# A nanobody against an Nlp-family transcriptional regulator

A glutamate sits on one helix of this target, next door to a phenylalanine, so that a charged hydrogen-bonding partner and an aromatic surface lie side by side. The target is an Nlp-family transcriptional regulator from Gammaproteobacteria, or possibly one domain of it, and the binder is a nanobody. All structures and binding effects here were computed, not measured.

Target sequence: MSKQKAHSNQDWHRQDVLAEIRKKGVSLAELGRHHGYENPTTLYNVFKAPYPKVEKIIAEFLGTKPEAIWPSRYVNKGVSKFSTTTVSTQQQVA

Starting nanobody: DVQLVESGGGLVQPGGSLRLSCAASESILGIYAMAWYRQGPGEQRELVAVIFSDGVPLYADSVKGRFTISRDNAKNMVYLLMSNLRPEDTAVYYCNRSIHGPWGQGTQVTVSS

Structure prediction before any mutation:
């Protein structure tokens, strides 16, 4: 994992995520093709909006957890705020 | 904190096969992607293959069609079956989940006539 300074209370910049993936010898598009995405640019949508499945793919590839890369998207220890399951008590924390 | 021990390397002729093993000291294979890397003399360590927690594999172009990565979560083992080996596959092979280490000692694969 890169030692580049993460911004306080901020997600990784997209450039930092892409650079870490490229250091392992693949592109994000190539990673998407290996996971069966017909349009390889689909994985880039993770940078535009929360996308828990893609977040997990990228984090696993980088040897870390999604909340380490996108802390703003997670409430506690890998629980995404943006589940596709409707939960009446979604973590709208103060 | 997790220890990874590589084994199964050796001397083999071009066109031969070897199966590398990676033993993890803890049950982490169902959580993280596991990978094989290799480092030839004077070269940077390079990615060879990855197996994701859901079983999806990814291979470097240089080894596609010749190498197969697999895992056994119950035994905490990751494997790399190498077929049709070439001299350029000569390297120390390492397994890991994180580029930050720690790295094991690796297992030497030598492909020579």
């Amino acid at each position: 994992m890169s030692k580049q300074k993460a911004h306080s209370n901020q997600d990784w910049h997209r450039q930092d995520v892409l650079a870490e993936i490229r250091k392992k010898g693949v592109s994000l598009a190539e990673l998407g093709r290996h996971h069966g995405y017909e349009n390889p640019t689909t994985l880039y949508n993770v940078f535009k909006a929360p996308y828990p499945k893609v977040e997990k793919i990228i984090a696993e590839f980088l040897g870390t957890k999604p909340e380490a890369i996108w802390p703003s998207r997670y409430v506690n220890k890998g629980v995404s705020k943006f589940s596709t399951t409707t939960v009446s008590t979604q973590q709208q924390v103060a | 904190d997790v220890q990874l021990v590589e084994s199964g390397g050796g001397l083999v002729q071009p066109g031969g096969s070897l199966r590398l093993s990676c033993a993890a000291s803890e049950s982490i294979l169902g959580i993280y992607a596991m990978a094989w890397y290799r480092q030839g003399p004077g070269e940077q360590r390079e990615l060879v293959a990855v197996i994701f927690s859901d079983g999806v594999p990814l291979y470097a172009d240089s080894v596609k069609g010749r190498f197969t990565i697999s895992r056994d979560n119950a035994k905490n083992m990751v494997y790399l079956l190498m077929s049709n080996l070439r001299p350029e596959d000569t390297a120390v092979y390492y397994c890991n989940r994180s580029i930050h280490g720690p790295w094991g000692q690796g297992t030497q694969v030598t492909v020579s006539s």

Numbering runs sequentially along each chain, without an antibody numbering scheme. In the starting model, the binder's CDR2 lay across that pair, target E60 and F61, and reached target H34 and H35. CDR1 met target E60 and K65, framework Y37 and L47 met target K24, and CDR3 touched target G63, K24 and the N-terminus. Each trial mutated the template, the best design up to that point.

## Trial 1: A to N at position 33, L to S at position 58

Binder A33 in CDR1 packed against target E60, and binder L58 in CDR2 against target V26 and H34. The sequence containing both mutations was predicted to bind much more loosely, with no reliable pose. Asparagine may have crowded a tight spot, or serine may have given up useful hydrophobic surface. The template was kept.

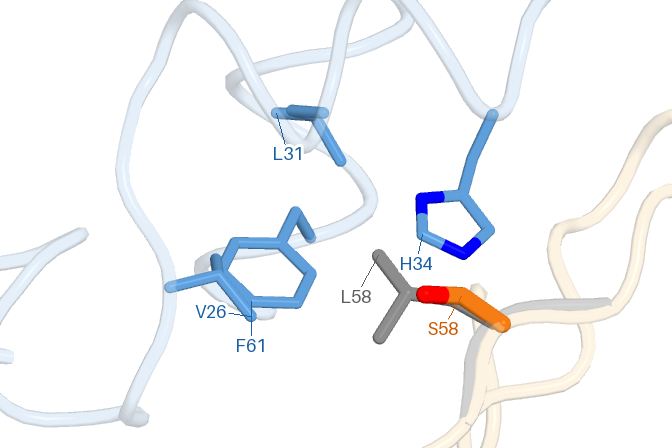
L to S at position 58, overlaid on the earlier pose, with the old side chain gray, the new one orange, and target V26, L31, H34 and F61 blue. Here and below, any dashes link polar atoms that lie close in one sampled model; the discussion ignores those that don't recur across predictions.

## Trial 2: I to T at position 31, S to T at position 53

Binder I31 only grazed target E60, while binder S53 hydrogen-bonded to target K56 and E60. Predicted binding was about the same as the template's, and neither mutation was kept.

Binder T31 remained peripheral. T53 held the bonds to target E60 and added packing there, but lost target K56. Binder Y32 also gained target G63 and T64, and binder H100 bonded to target E20, to no net benefit. Threonine retains serine's hydroxyl, which probably made that swap tolerable.

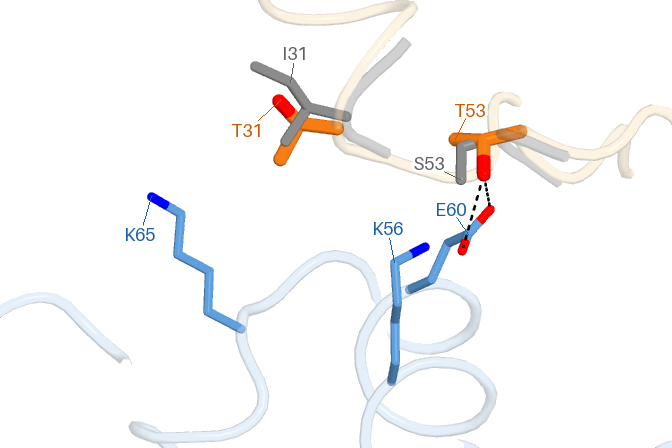
S to T at position 53 and I to T at position 31, with target K56, E60 and K65.

## Trial 3: A to Y at position 33, H to I at position 100

Binder A33 rested on target E60, and binder H100 in CDR3 packed on target M1 and S2, bonding to the S2 backbone. These mutations were predicted to be highly detrimental, leaving no credible pose, and were dropped. A tyrosine ring may not fit where a methyl sat, although losing the polar histidine could also have mattered.

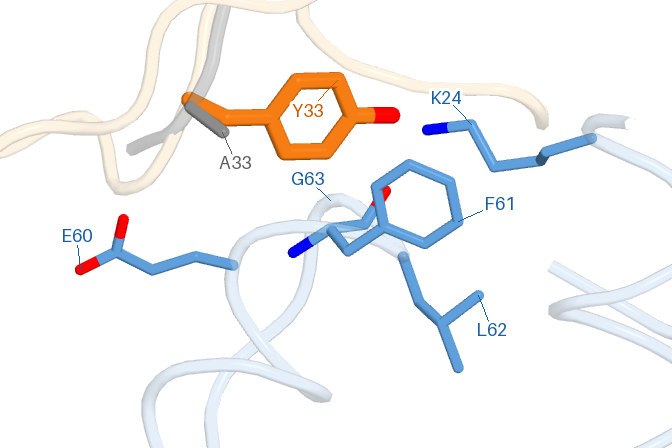
A to Y at position 33, overlaid on the earlier pose, with target K24, E60, F61, L62 and G63.

## Trial 4: Y to S at position 59, R to L at position 97

Binder Y59 had no consistent target contact, and binder R97 hydrogen-bonded to the backbone of target G63. With both mutations applied, binding was expected to persist about unchanged, so the template stood. Binder S59 made no steady contact either, and L97 just brushed target G63. The arginine's hydrogen bond therefore seemed dispensable.

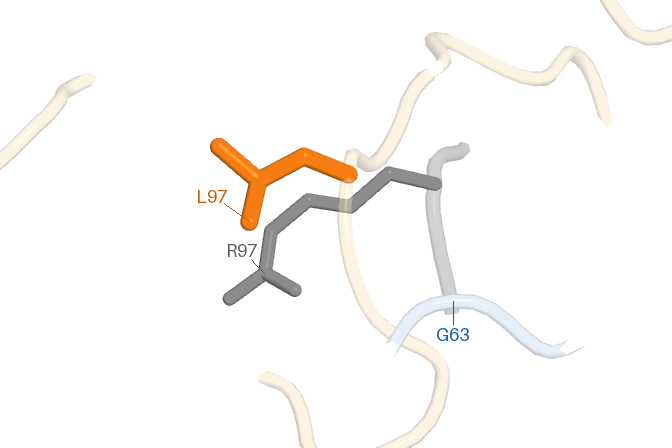
R to L at position 97, with target G63.

## Trial 5: L to I at position 58

Binder L58 lay against target V26 and H34. Upon mutation to isoleucine, the complex was predicted to form more readily, and this became the template.

Binder I58 packed only on target H34, but across the interface binder Y32 gained target G63 and T64, and binder R97 packed on G63. The β-branched hydrophobic side chain may have seated the nanobody better. Y32 made the same gains in trial 2 without benefit, however, so they are an incomplete explanation.

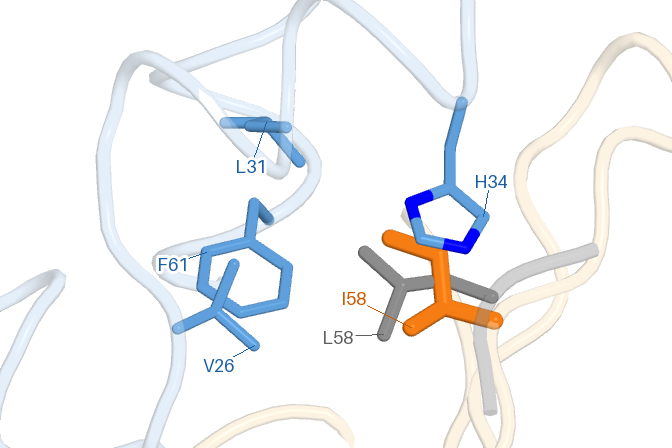
L to I at position 58, with target V26, L31, H34 and F61.

## Trial 6: I to K at position 31, Y to L at position 32

Binder I31 skimmed target E60 and K65, while binder Y32 covered the target's loop at G63, T64 and K65. The variant was predicted to bind less avidly than the template and was set aside.

Both new residues made only glancing contact with target E60, and binder R97 lost its packing on target G63. Leucine probably could not cover the loop as the flat ring had, though the lysine's share is unknown.

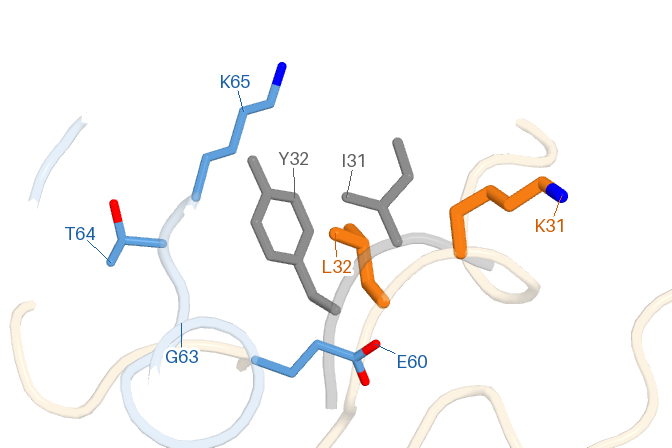
Y to L at position 32 and I to K at position 31, with target E60, G63, T64 and K65.

## Trial 7: A to Y at position 33, D to S at position 54

Binder A33 now both packed on target E60 and shared a backbone-to-backbone hydrogen bond with it. Binder D54 lightly touched target H35. The sequence containing these mutations was predicted to bind far more loosely, found no dependable pose, and was discarded. Tyrosine, shared with trial 3, was the likelier cause, since backbones this close leave little room for a ring.

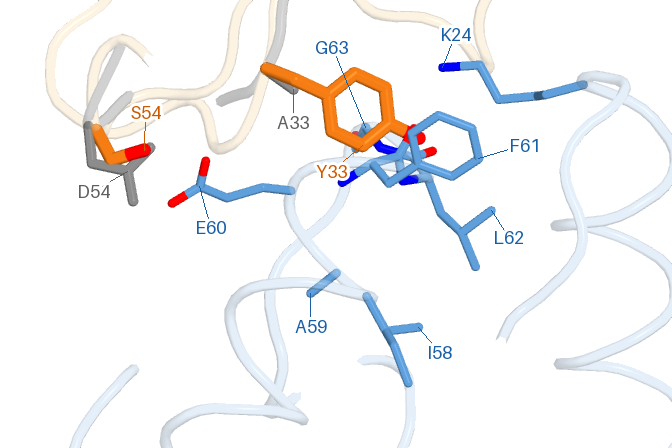
A to Y at position 33 and D to S at position 54, overlaid on the earlier pose, with target K24 and the stretch from I58 to G63.

## Trial 8: V to W at position 50, S to K at position 53

Binder V50 packed on target F61, and binder S53 bonded to target E60 through both backbone and side chain. Predicted binding fell far below the template's, with no convincing pose, so neither mutation was kept. Tryptophan may have collided with target F61. Lysine could in principle pair with a glutamate, but may have been too long to replace a close hydroxyl contact.

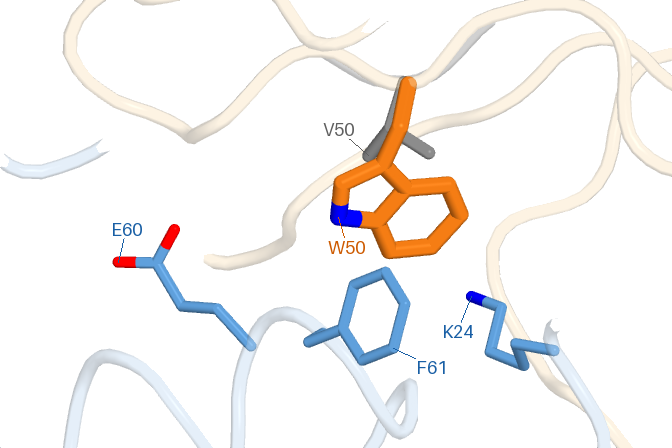
V to W at position 50, overlaid on the earlier pose, with target K24, E60 and F61.

## Trial 9: V to Y at position 56

Binder V56 sat against target H34 and H35. Tyrosine was predicted to be strongly detrimental, gave no trustworthy pose, and was not kept. Aromatic rings can stack with histidines, but this spot apparently suited a compact nonpolar side chain better.

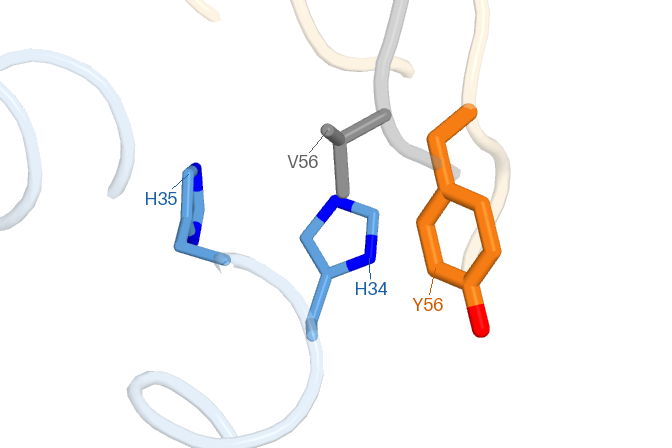
V to Y at position 56, with target H34 and H35.

## Trial 10: S to T at position 53, R to W at position 97

Binder S53 hydrogen-bonded to target E60, and binder R97 packed on target G63. With these mutations applied, binding was expected to strengthen, and both entered the template.

Binder T53 kept the bonds to target E60, added packing there, and bonded to target K56. Binder W97 packed on target G63 and bonded through its own backbone to target K24. Glycine leaves the main chain exposed, which may suit a broad indole. The threonine's neutral showing in trial 2 hints that tryptophan contributed, but neither was tried alone.

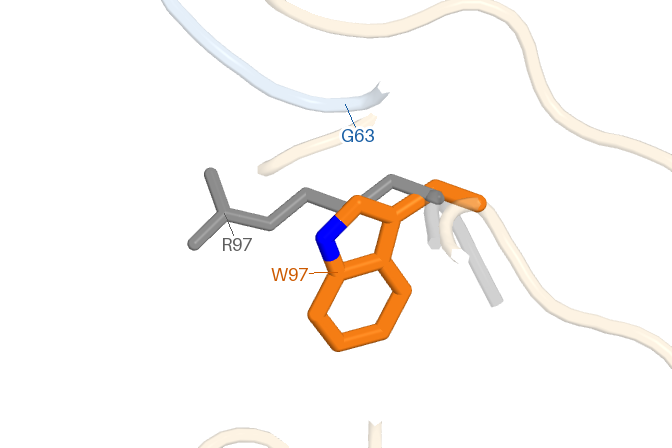
R to W at position 97, with target G63.

## Trial 11: D to E at position 54, P to I at position 57

Binder D54 and P57 made only marginal contact with target H35 and H34, respectively. Upon these mutations, the complex was predicted to form more readily, and both were carried forward.

The contacts did not explain the gain. Binder I57 remained marginal, E54 came close to the like charge of target E60, and binder H100 lost packing on target E20. Removing the proline may have relaxed CDR2, but that is conjecture.

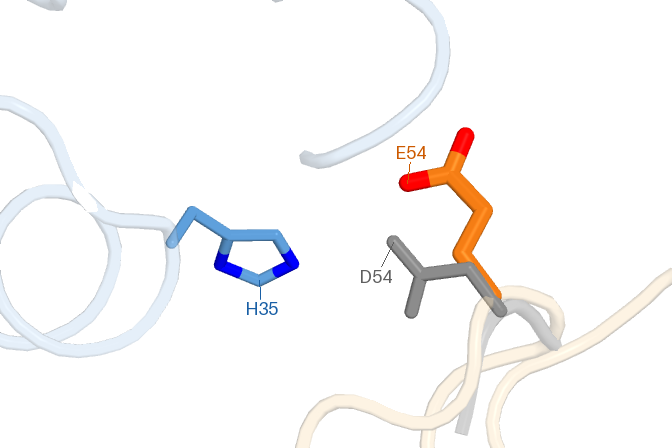
D to E at position 54, with target H35.

## Trial 12: V to F at position 56

Binder V56 still packed on target H34 and H35. The phenylalanine variant was predicted to bind less avidly than the template, which was retained.

Binder F56 touched both histidines, and binder I58 gained target V26, so no lost contact accounted for the drop. As with tyrosine, the ring was probably an awkward fit. The milder penalty might reflect the missing hydroxyl or the changed template.

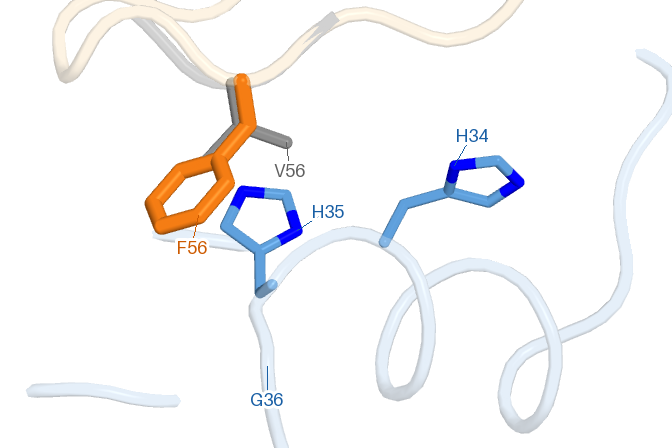
V to F at position 56, with target H34, H35 and G36.

## Trial 13: A to I at position 33, I to L at position 57

Binder A33 held its packing and backbone bond with target E60, while binder I57 grazed target H34. The sequence containing both mutations was predicted to bind much more loosely, had no reliable pose, and was dropped. Every enlargement of A33 had now ended this way, suggesting a size limit, though each came with another mutation.

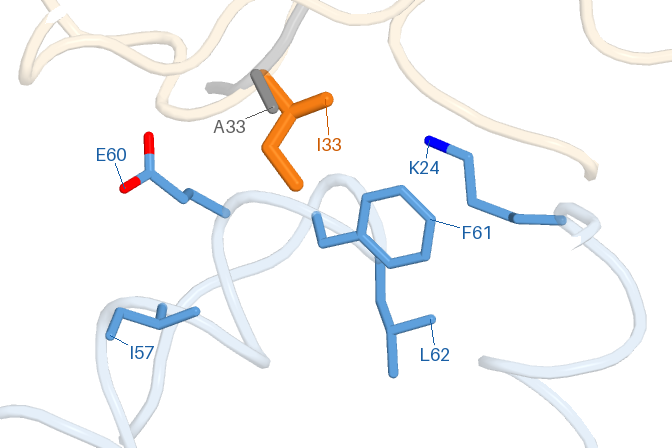
A to I at position 33, overlaid on the earlier pose, with target K24, I57, E60, F61 and L62.

## Trial 14: Y to K at position 32

Binder Y32 lay on target G63 and T64. With lysine alone, predicted binding dropped sharply and no pose was secure, so tyrosine stayed. Together with trial 6, this suggested that the target's loop favors a flat ring. A positive charge near target K65 may have added to the cost.

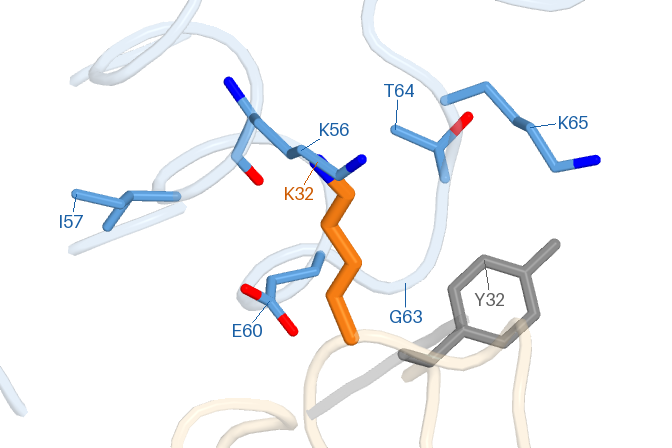
Y to K at position 32, overlaid on the earlier pose, with target K56, E60, G63, T64 and K65.

## Trial 15: F to R at position 52, I to T at position 58

Binder F52 nestled among target L31, H35, E60 and F61, and binder I58 packed on target H34. The pair was predicted to be severely detrimental, yielded no credible pose, and was discarded. Arginine probably put charge into a largely hydrophobic hollow, while threonine kept isoleucine's branching but offered less nonpolar surface. Either could have been responsible.

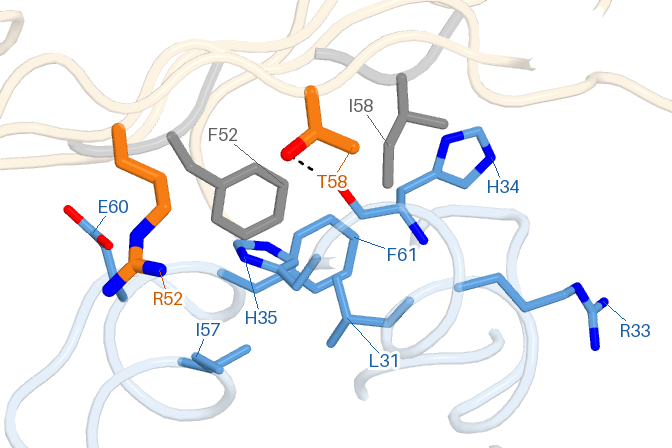
F to R at position 52 and I to T at position 58, with target L31, H34, H35, E60 and F61.

## Trial 16: F to Q at position 52, V to N at position 56

Binder F52 occupied that same hollow, with binder V56 beside it on target H34 and H35. With both mutations applied, binding was expected to weaken greatly, and no dependable pose emerged. Two polar amides probably made poor substitutes for the hydrophobic patch, though their effects could not be separated. The template was kept.

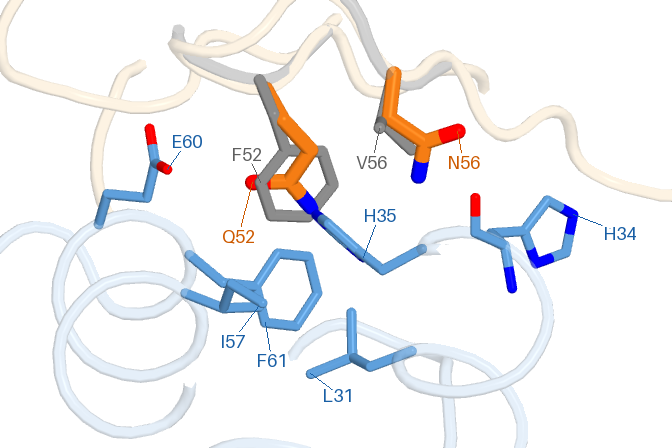
F to Q at position 52 and V to N at position 56, overlaid on the earlier pose, with target L31, H34, H35, E60 and F61.

## The final design and what the target wants

The best design came from trial 11 and carried S to T at position 53, D to E at position 54, P to I at position 57, L to I at position 58, and R to W at position 97. It was predicted to bind far better than the starting nanobody, with moderate confidence in the modelled interface.

Final nanobody: DVQLVESGGGLVQPGGSLRLSCAASESILGIYAMAWYRQGPGEQRELVAVIFTEGVIIYADSVKGRFTISRDNAKNMVYLLMSNLRPEDTAVYYCNWSIHGPWGQGTQVTVSS

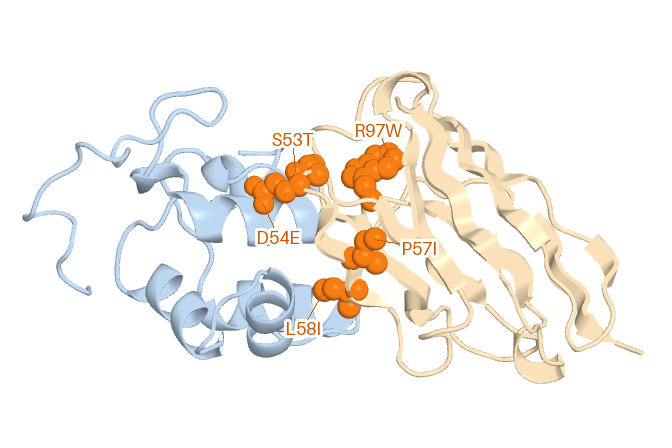
The final complex, with the target pale blue, the binder pale orange, and side chains that differ from the start as orange spheres.

The predictions favor a close approach to target E60, with alanine at binder position 33 and a small hydroxyl side chain at 53. Next to these they favor hydrophobic residues: binder F52 among target L31, H35 and F61, a compact V50 on target F61, V56 on the two target histidines, and I58 on target H34.

At the target's G63 and T64 loop they favor an aromatic ring at binder position 32, and perhaps tryptophan at 97. Binder Y37, L47 and I99 met target K24, and binder H100 bonded to target E20, but none was tested alone. Binder E54 and I57 helped as a pair in the predictions, for unclear reasons.

The clearest things to avoid, each tested singly, are aromatic rings at binder position 56 and lysine at 32. Paired mutations also argue against anything larger than alanine at 33, bulk at 50 or 53, and polar or charged side chains at 52 and 58.